How does a binder grip a site that mixes greasy side chains with hydroxyls, amides and charges? Covering nonpolar surface pays, but any polar group buried along the way gives up its water and needs a partner in return. The site here, on kelch-like protein 10 from Pseudopipra pipra, spans helices, strands and loops, and the binder is a nanobody, numbered sequentially along its chain. Every structure and outcome that follows is a computer prediction, with no laboratory measurement behind it.

Target sequence: MSGRNWSIANELRLEGTFCDVIIRVNGVEFKAHKLILSCQSTYFRTLFTSTDKMVYEIPGVSAEMMGLIIDYAYTETVPITEDNVESLLAAADQFGVKGIVNLCSEFLISRL

Starting design: EVQLVESGGGLVQAGGSLRLSCVASGITISNHLLAWYRQPPGNERDWVATIIDDDIRYADSVKGRFTVSRDNAKNTLYLQMNSLEPEDTATYYCWDEPAEIWGQGTLVTVSS

In silico complex, binder last:
Amino acid sequence: MSGRNWSIANELRLEGTFCDVIIRVNGVEFKAHKLILSCQSTYFRTLFTSTDKMVYEIPGVSAEMMGLIIDYAYTETVPITEDNVESLLAAADQFGVKGIVNLCSEFLISRL
Amino acid sequence: EVQLVESGGGLVQAGGSLRLSCVASGITISNHLLAWYRQPPGNERDWVATIIDDDIRYADSVKGRFTVSRDNAKNTLYLQMNSLEPEDTATYYCWDEPAEIWGQGTLVTVSS
């Protein structure tokens, strides 16, 4: 039950249960699980296998976009709008989140 | 003292090339996650490229035009910028993830 497993993992994240990393962006902290982020983001996979920190400062992204990236990693859903698609695509590209890159690219192509 | 110093910026005509350097002192940057960011005038700092070991990623806006390399003997990260466009005008910064430090930046101005 993969959909159920993601729902439970997201509940645990929001409770802070079993979280082993904090992602800090512009003073906003996101508690998360290294394993979950690594499964969905090639950037985080490389980062967490190359280093061993509990807190990571991530520059060059807004807290809003990081929140969407992390939510996607746990739910495989993301709200895409005309207002956010370009920023979201840029962030997803940076963090190697192919699912979001594909969704944003399809959204933008449909508007040509 | 741990320090990153960017250099190589300047004024260049559209279609031209520049090579930026980021020299590290007080740390050894081999095997570090390193990144280039840029801040266009009046805008937020945007991701340009990341290097971890042999894994190099580029923002879509610079793919095929910019190349990152690292010279461990000189403790230096490079950004080769070809086919420059006015939209590439920005202050360019390097970032070292383990030390969580920025350089002071080097200004690139691309005239039409």

What consequence do R57→L in CDR2 and E100→R in CDR3 have for binding? Predicted binding becomes much weaker. Binder R57 starts out hydrogen-bonded to the target's T42 and resting against Y43, while binder E100 forms a salt bridge with target K53. Leucine cannot keep that hydrogen bond, and arginine would set a positive charge beside the lysine. The variant cannot be placed reliably, and this pair alone does not reveal which mutation is responsible.

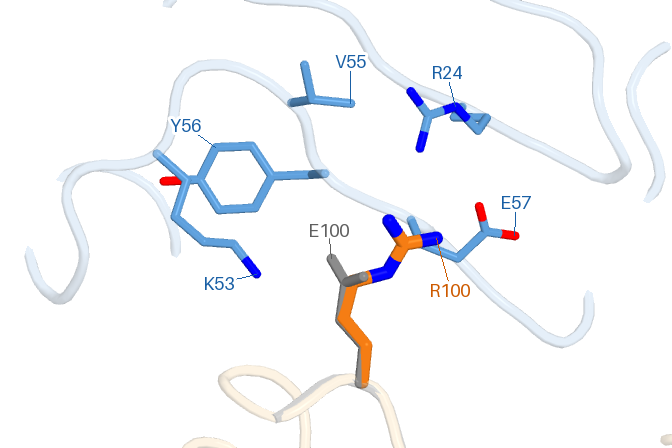
E100→R near target K53, V55, Y56 and E57, with the variant overlaid on the earlier pose; old side chains are gray, new ones orange and target residues blue. The close-ups each come from a single predicted structure, whose polar contacts are dashed; the text goes by what most predictions agree on, which may be fewer bonds.

Does a variant with I52→L in CDR2 and E97→D in CDR3 gain or lose affinity? It loses a great deal of predicted affinity. Binder I52 rests on target T46. Binder E97 lies along the target's L47 and Y56 and holds K53 through a salt bridge and a backbone hydrogen bond. Aspartate keeps the charge but may be too short, although the pose is uncertain and the leucine could share the blame.

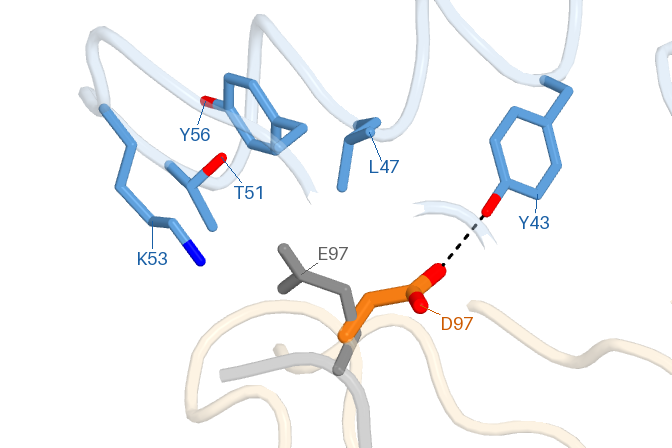
E97→D beside target Y43, L47, T51, K53 and Y56.

How does I52→L paired with E97→Q compare with the working design, still the starting sequence? It probably underperforms. Glutamine keeps glutamate's length but lacks the charge for a salt bridge to target K53. Again no dependable pose emerges. Binder position 97 may need both reach and charge, but the shared leucine clouds that inference.

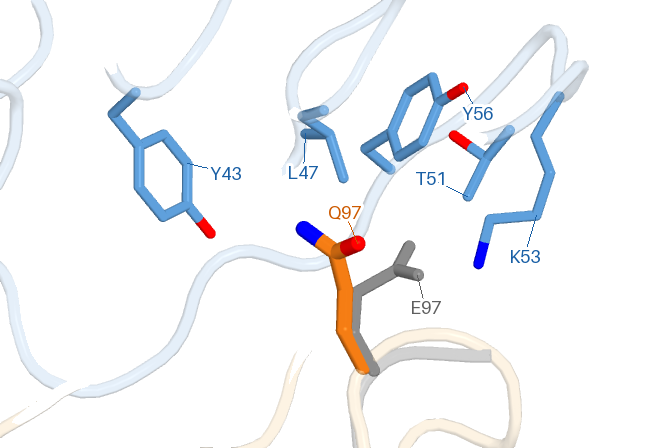
E97→Q near target Y43, L47, T51, K53 and Y56, with the variant overlaid on the earlier pose.

What do L33→W in CDR1 and R57→H do to binding? It is predicted to become much weaker. Binder L33 sits against target Y43, where tryptophan may be too bulky, and histidine may not reach target T42 as arginine does. With the placement unresolved, neither explanation can be singled out.

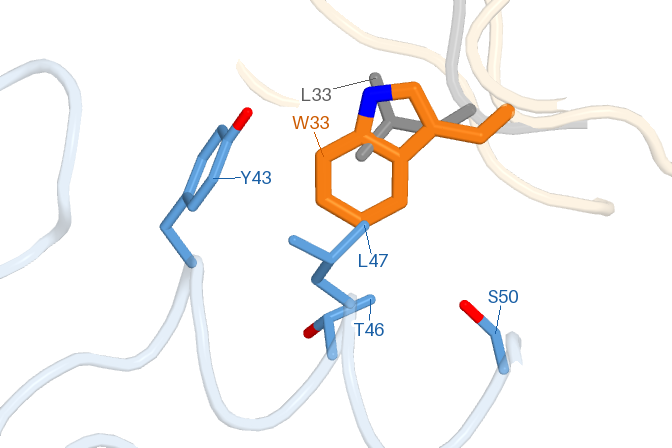
L33→W beside target Y43, T46, L47 and S50.

Does R57→L on its own gain or lose affinity? Neither; predicted affinity is roughly conserved. The hydrogen bond to target T42 and the contact with Y43 disappear, and the leucine only grazes T42 and Q94. The arginine therefore seems dispensable in this pose, which points to E100→R as the likely problem in the earlier pair. The working design stays unchanged.

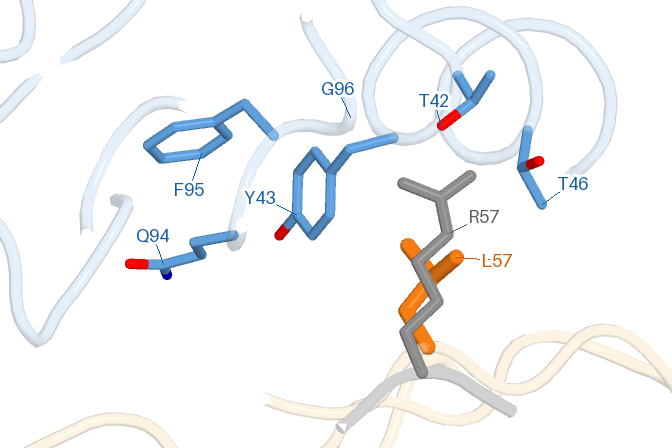
R57→L with target T42, Y43, T46, Q94, F95 and G96.

How does L33→I affect the binder? It probably matches the working design. The isoleucine leaves target Y43 for T46 and L47, and binder P98 picks up target T51. This looks like an even exchange of nonpolar contacts, and the mutation is not kept.

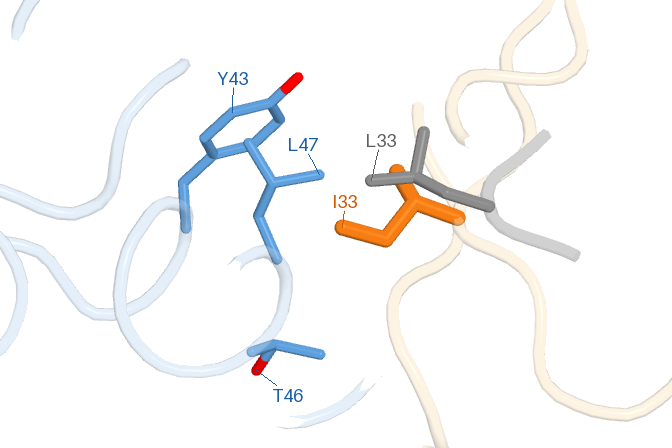
L33→I beside target Y43, T46 and L47.

What follows from combining I52→L with Y58→W, both in CDR2? Predicted binding becomes weaker. Binder Y58 only brushes target D93, and the variant has no trustworthy pose to show where the larger ring goes. Every variant carrying I52→L has fallen behind, so isoleucine's branching may suit the helix at target T46, though the leucine is never tested alone.

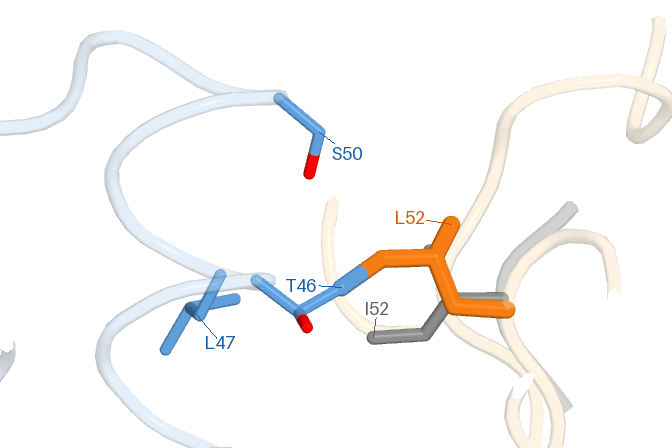
I52→L beside target T46, L47 and S50.

Does a variant with D53→N and D55→I in CDR2 gain or lose affinity? It gains predicted affinity. Of the old aspartates, binder D53 has no stable contact and D55 skims target T46. Now the asparagine rests on T46, and the isoleucine covers the target's T42, Y43 and T46. Uncharged side chains are plausibly cheaper to bury against this helix, though the credit belongs to the pair.

The pose also moves. The binder's framework W47 settles onto target P59 and G60, and binder I52 reaches target L47, while binder L33 leaves target Y43 and framework Y37 lets go of P59. This variant becomes the working design.

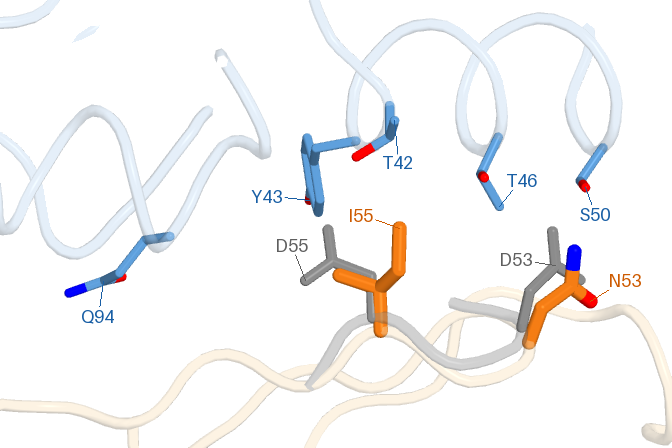
D55→I and D53→N with target T42, Y43, T46, S50 and Q94, the old binder overlaid on the variant's pose.

How does E100→H fare against this working design? It probably underperforms by a wide margin. Binder E100 has no persistent target contact in the shifted pose, so the contacts do not explain why the variant can no longer be positioned with confidence. Its negative charge may attract target K53 even without a fixed salt bridge.

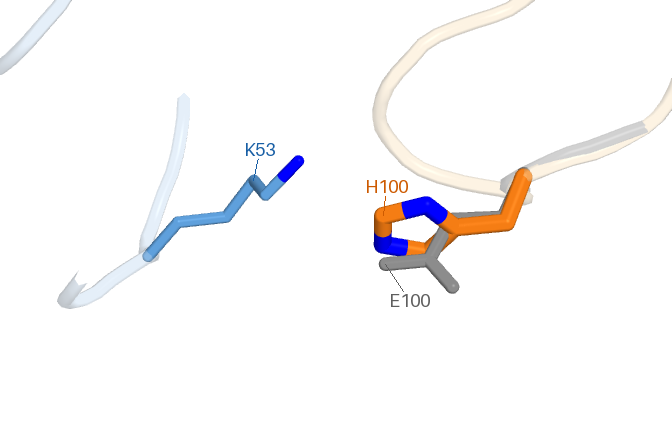
E100→H near target K53, with the variant overlaid on the earlier pose.

What consequence does P98→Y in CDR3 have for binding? Predicted binding becomes much stronger. The proline makes no lasting contact, whereas the tyrosine lies against the target's loop residues T51 and K53. A broad ring suits threonine's methyl group and lysine's hydrocarbon stem, and removing proline may also let the backbone adjust. Elsewhere, binder N31 hydrogen-bonds to the backbone of target S50, binder L33 meets target L47 and binder W95 meets target E57, while binder I52 loses touch with S50. The tyrosine is carried forward.

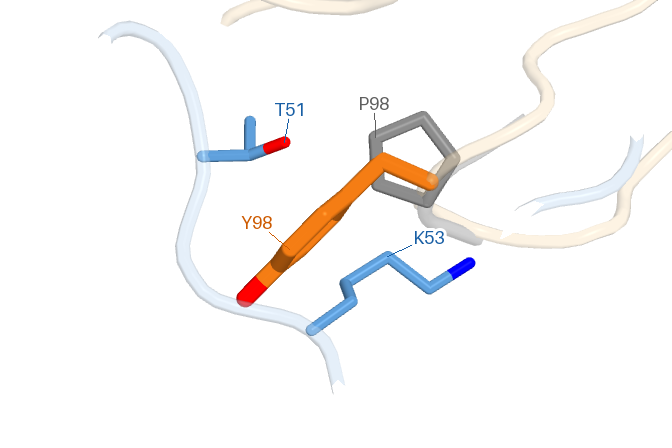
P98→Y beside target T51 and K53, with the old binder overlaid on the variant's pose.

Does R57→L gain or lose affinity in this background? It gains a great deal of predicted affinity. Here the binder's arginine contacts target Y43, G60, Q94 and F95, with hydrogen bonds to Q94 and the backbone of P59 and G60. Leucine keeps only the packing against Y43 and Q94. Binder L33 gains target P59, and binder I55 slips off Y43.

Lost hydrogen bonds hardly explain a gain, but perhaps they never repaid the cost of burying a charge. The same mutation is neutral in the starting design, so its value evidently depends on its surroundings. It joins the working design.

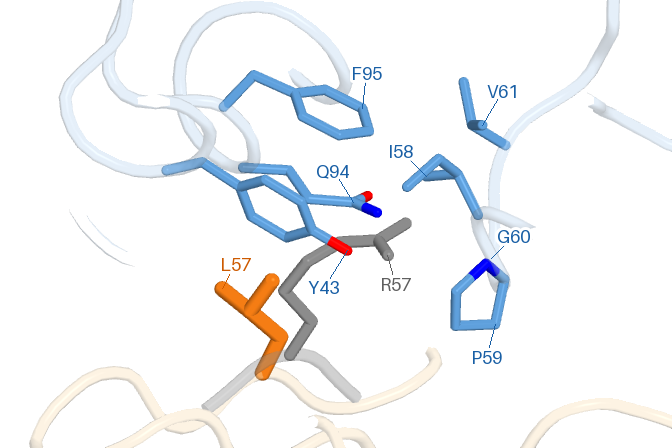
R57→L with target Y43, P59, G60, Q94 and F95.

How does Y98→E affect the binder? It probably underperforms the working design. Glutamate retains the tyrosine's contacts with target T51 and K53, including a backbone hydrogen bond to K53, but forms no salt bridge with that lysine. Since the partners are unchanged, the ring's broader surface may be what matters.

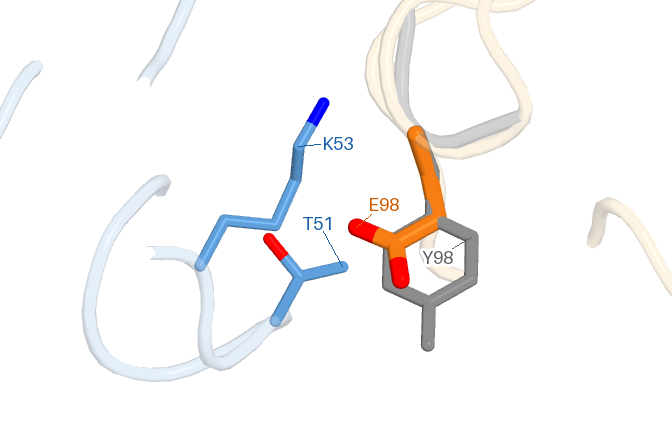
Y98→E beside target T51 and K53.

What does E100→L do to binding? It is predicted to become much weaker. In the working design, binder E100 again forms a salt bridge with target K53; leucine gives this up and leans on target E57. The pose shifts, pulling binder L33 and W47 off target P59, while W47 trades G60 for Q94 and binder Y37 takes up P59 and G60. Arginine, histidine and leucine all lack the negative charge, which is the simplest explanation for their shared losses.

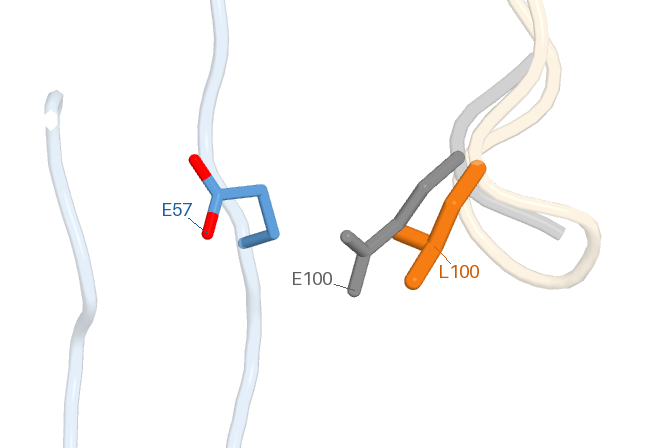
E100→L beside target E57, with the old binder overlaid on the variant's pose.

Does a variant with T50→N in CDR2 and Y98→K gain or lose affinity? It loses predicted affinity. Binder T50 lightly touches target Y43 and P59, and the asparagine presses more firmly on P59, while binder L33 loses that proline and binder I55 regains Y43. The new lysine still contacts target T51 and K53, but drops the backbone hydrogen bond and brings like charges together. Either mutation could account for the loss.

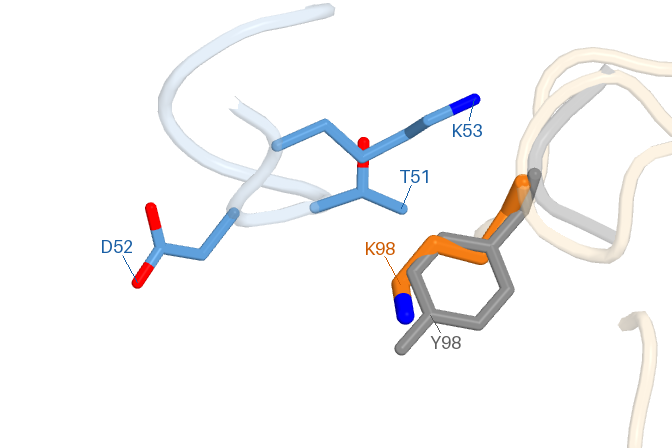
Y98→K beside target T51, D52 and K53.

How does L33→M compare with the working design? It probably underperforms badly. Binder L33 now spans target L47 and P59, and with methionine the predicted pose becomes unreliable. Both side chains are hydrophobic, so shape may be decisive: a compact, branched one would fit with isoleucine being tolerated in the starting design.

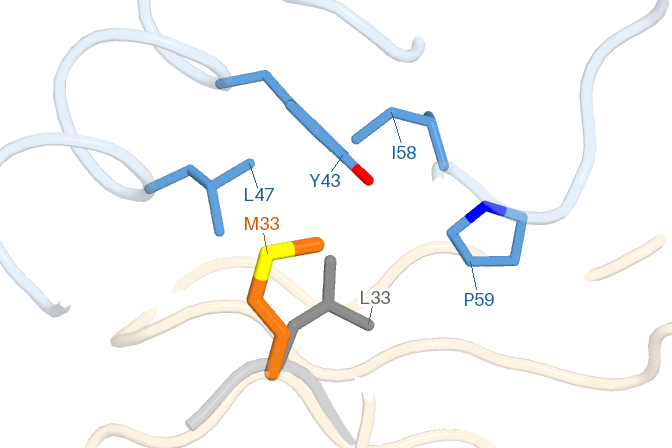
L33→M near target Y43, L47, I58 and P59, with the variant overlaid on the earlier pose.

What consequence does N31→S in CDR1 have for binding? Essentially none is predicted. Asparagine and serine both just skirt the target's S50 and T51, so this edge position seems to contribute little. The working design keeps its asparagine.

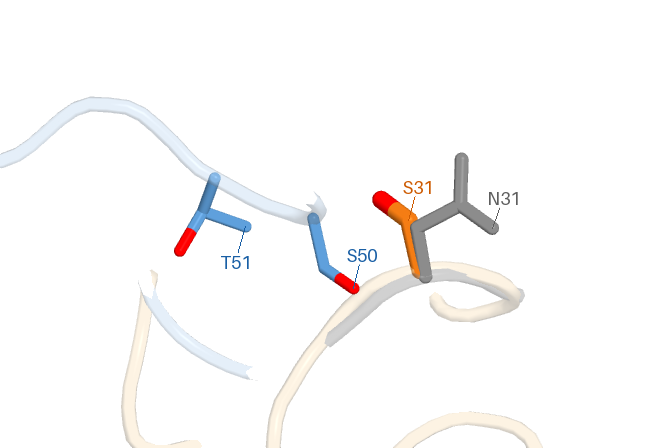
N31→S beside target S50 and T51.

The best design overall carries D53→N, D55→I, R57→L and P98→Y. It is predicted to bind far better than the start, and its interface is modelled with confidence.

Final design: EVQLVESGGGLVQAGGSLRLSCVASGITISNHLLAWYRQPPGNERDWVATIINDIILYADSVKGRFTVSRDNAKNTLYLQMNSLEPEDTATYYCWDEYAEIWGQGTLVTVSS

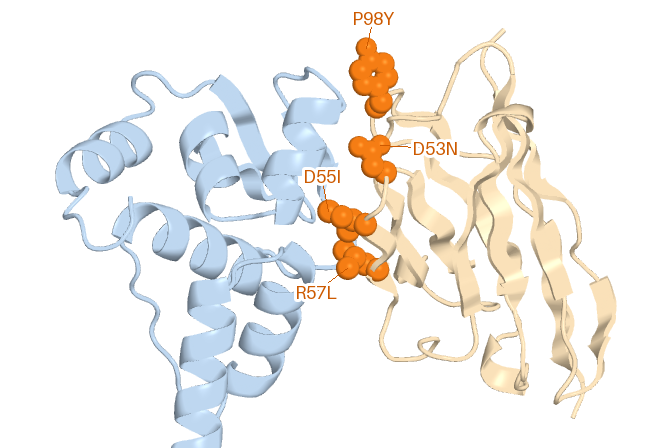
The whole final complex, with the target pale blue, the binder pale orange and the side chains that differ from the start as orange spheres.

So what does this target want from a binder? Against its helical Y43, T46, L47 and Q94, the predictions favor an uncharged, largely aliphatic CDR2: I52, I55 and L57, with N53 hydrogen-bonding to target S50. Around target P59 they favor nonpolar cover from binder L33, W47 and W95. At target K53 they favor an aromatic ring from binder Y98, which also covers T51, and negative charge from binder E97 and E100, with E97 extending along the target's strand at Y56 and E57.

The predictions discourage removing the charge at binder position 100, replacing the ring at 98 with a charged side chain, putting methionine at 33, or keeping arginine at 57 once the other favored mutations are in place. More tentatively, because these were tested only in pairs, they argue against altering binder I52 or E97 and against keeping both aspartates at 53 and 55.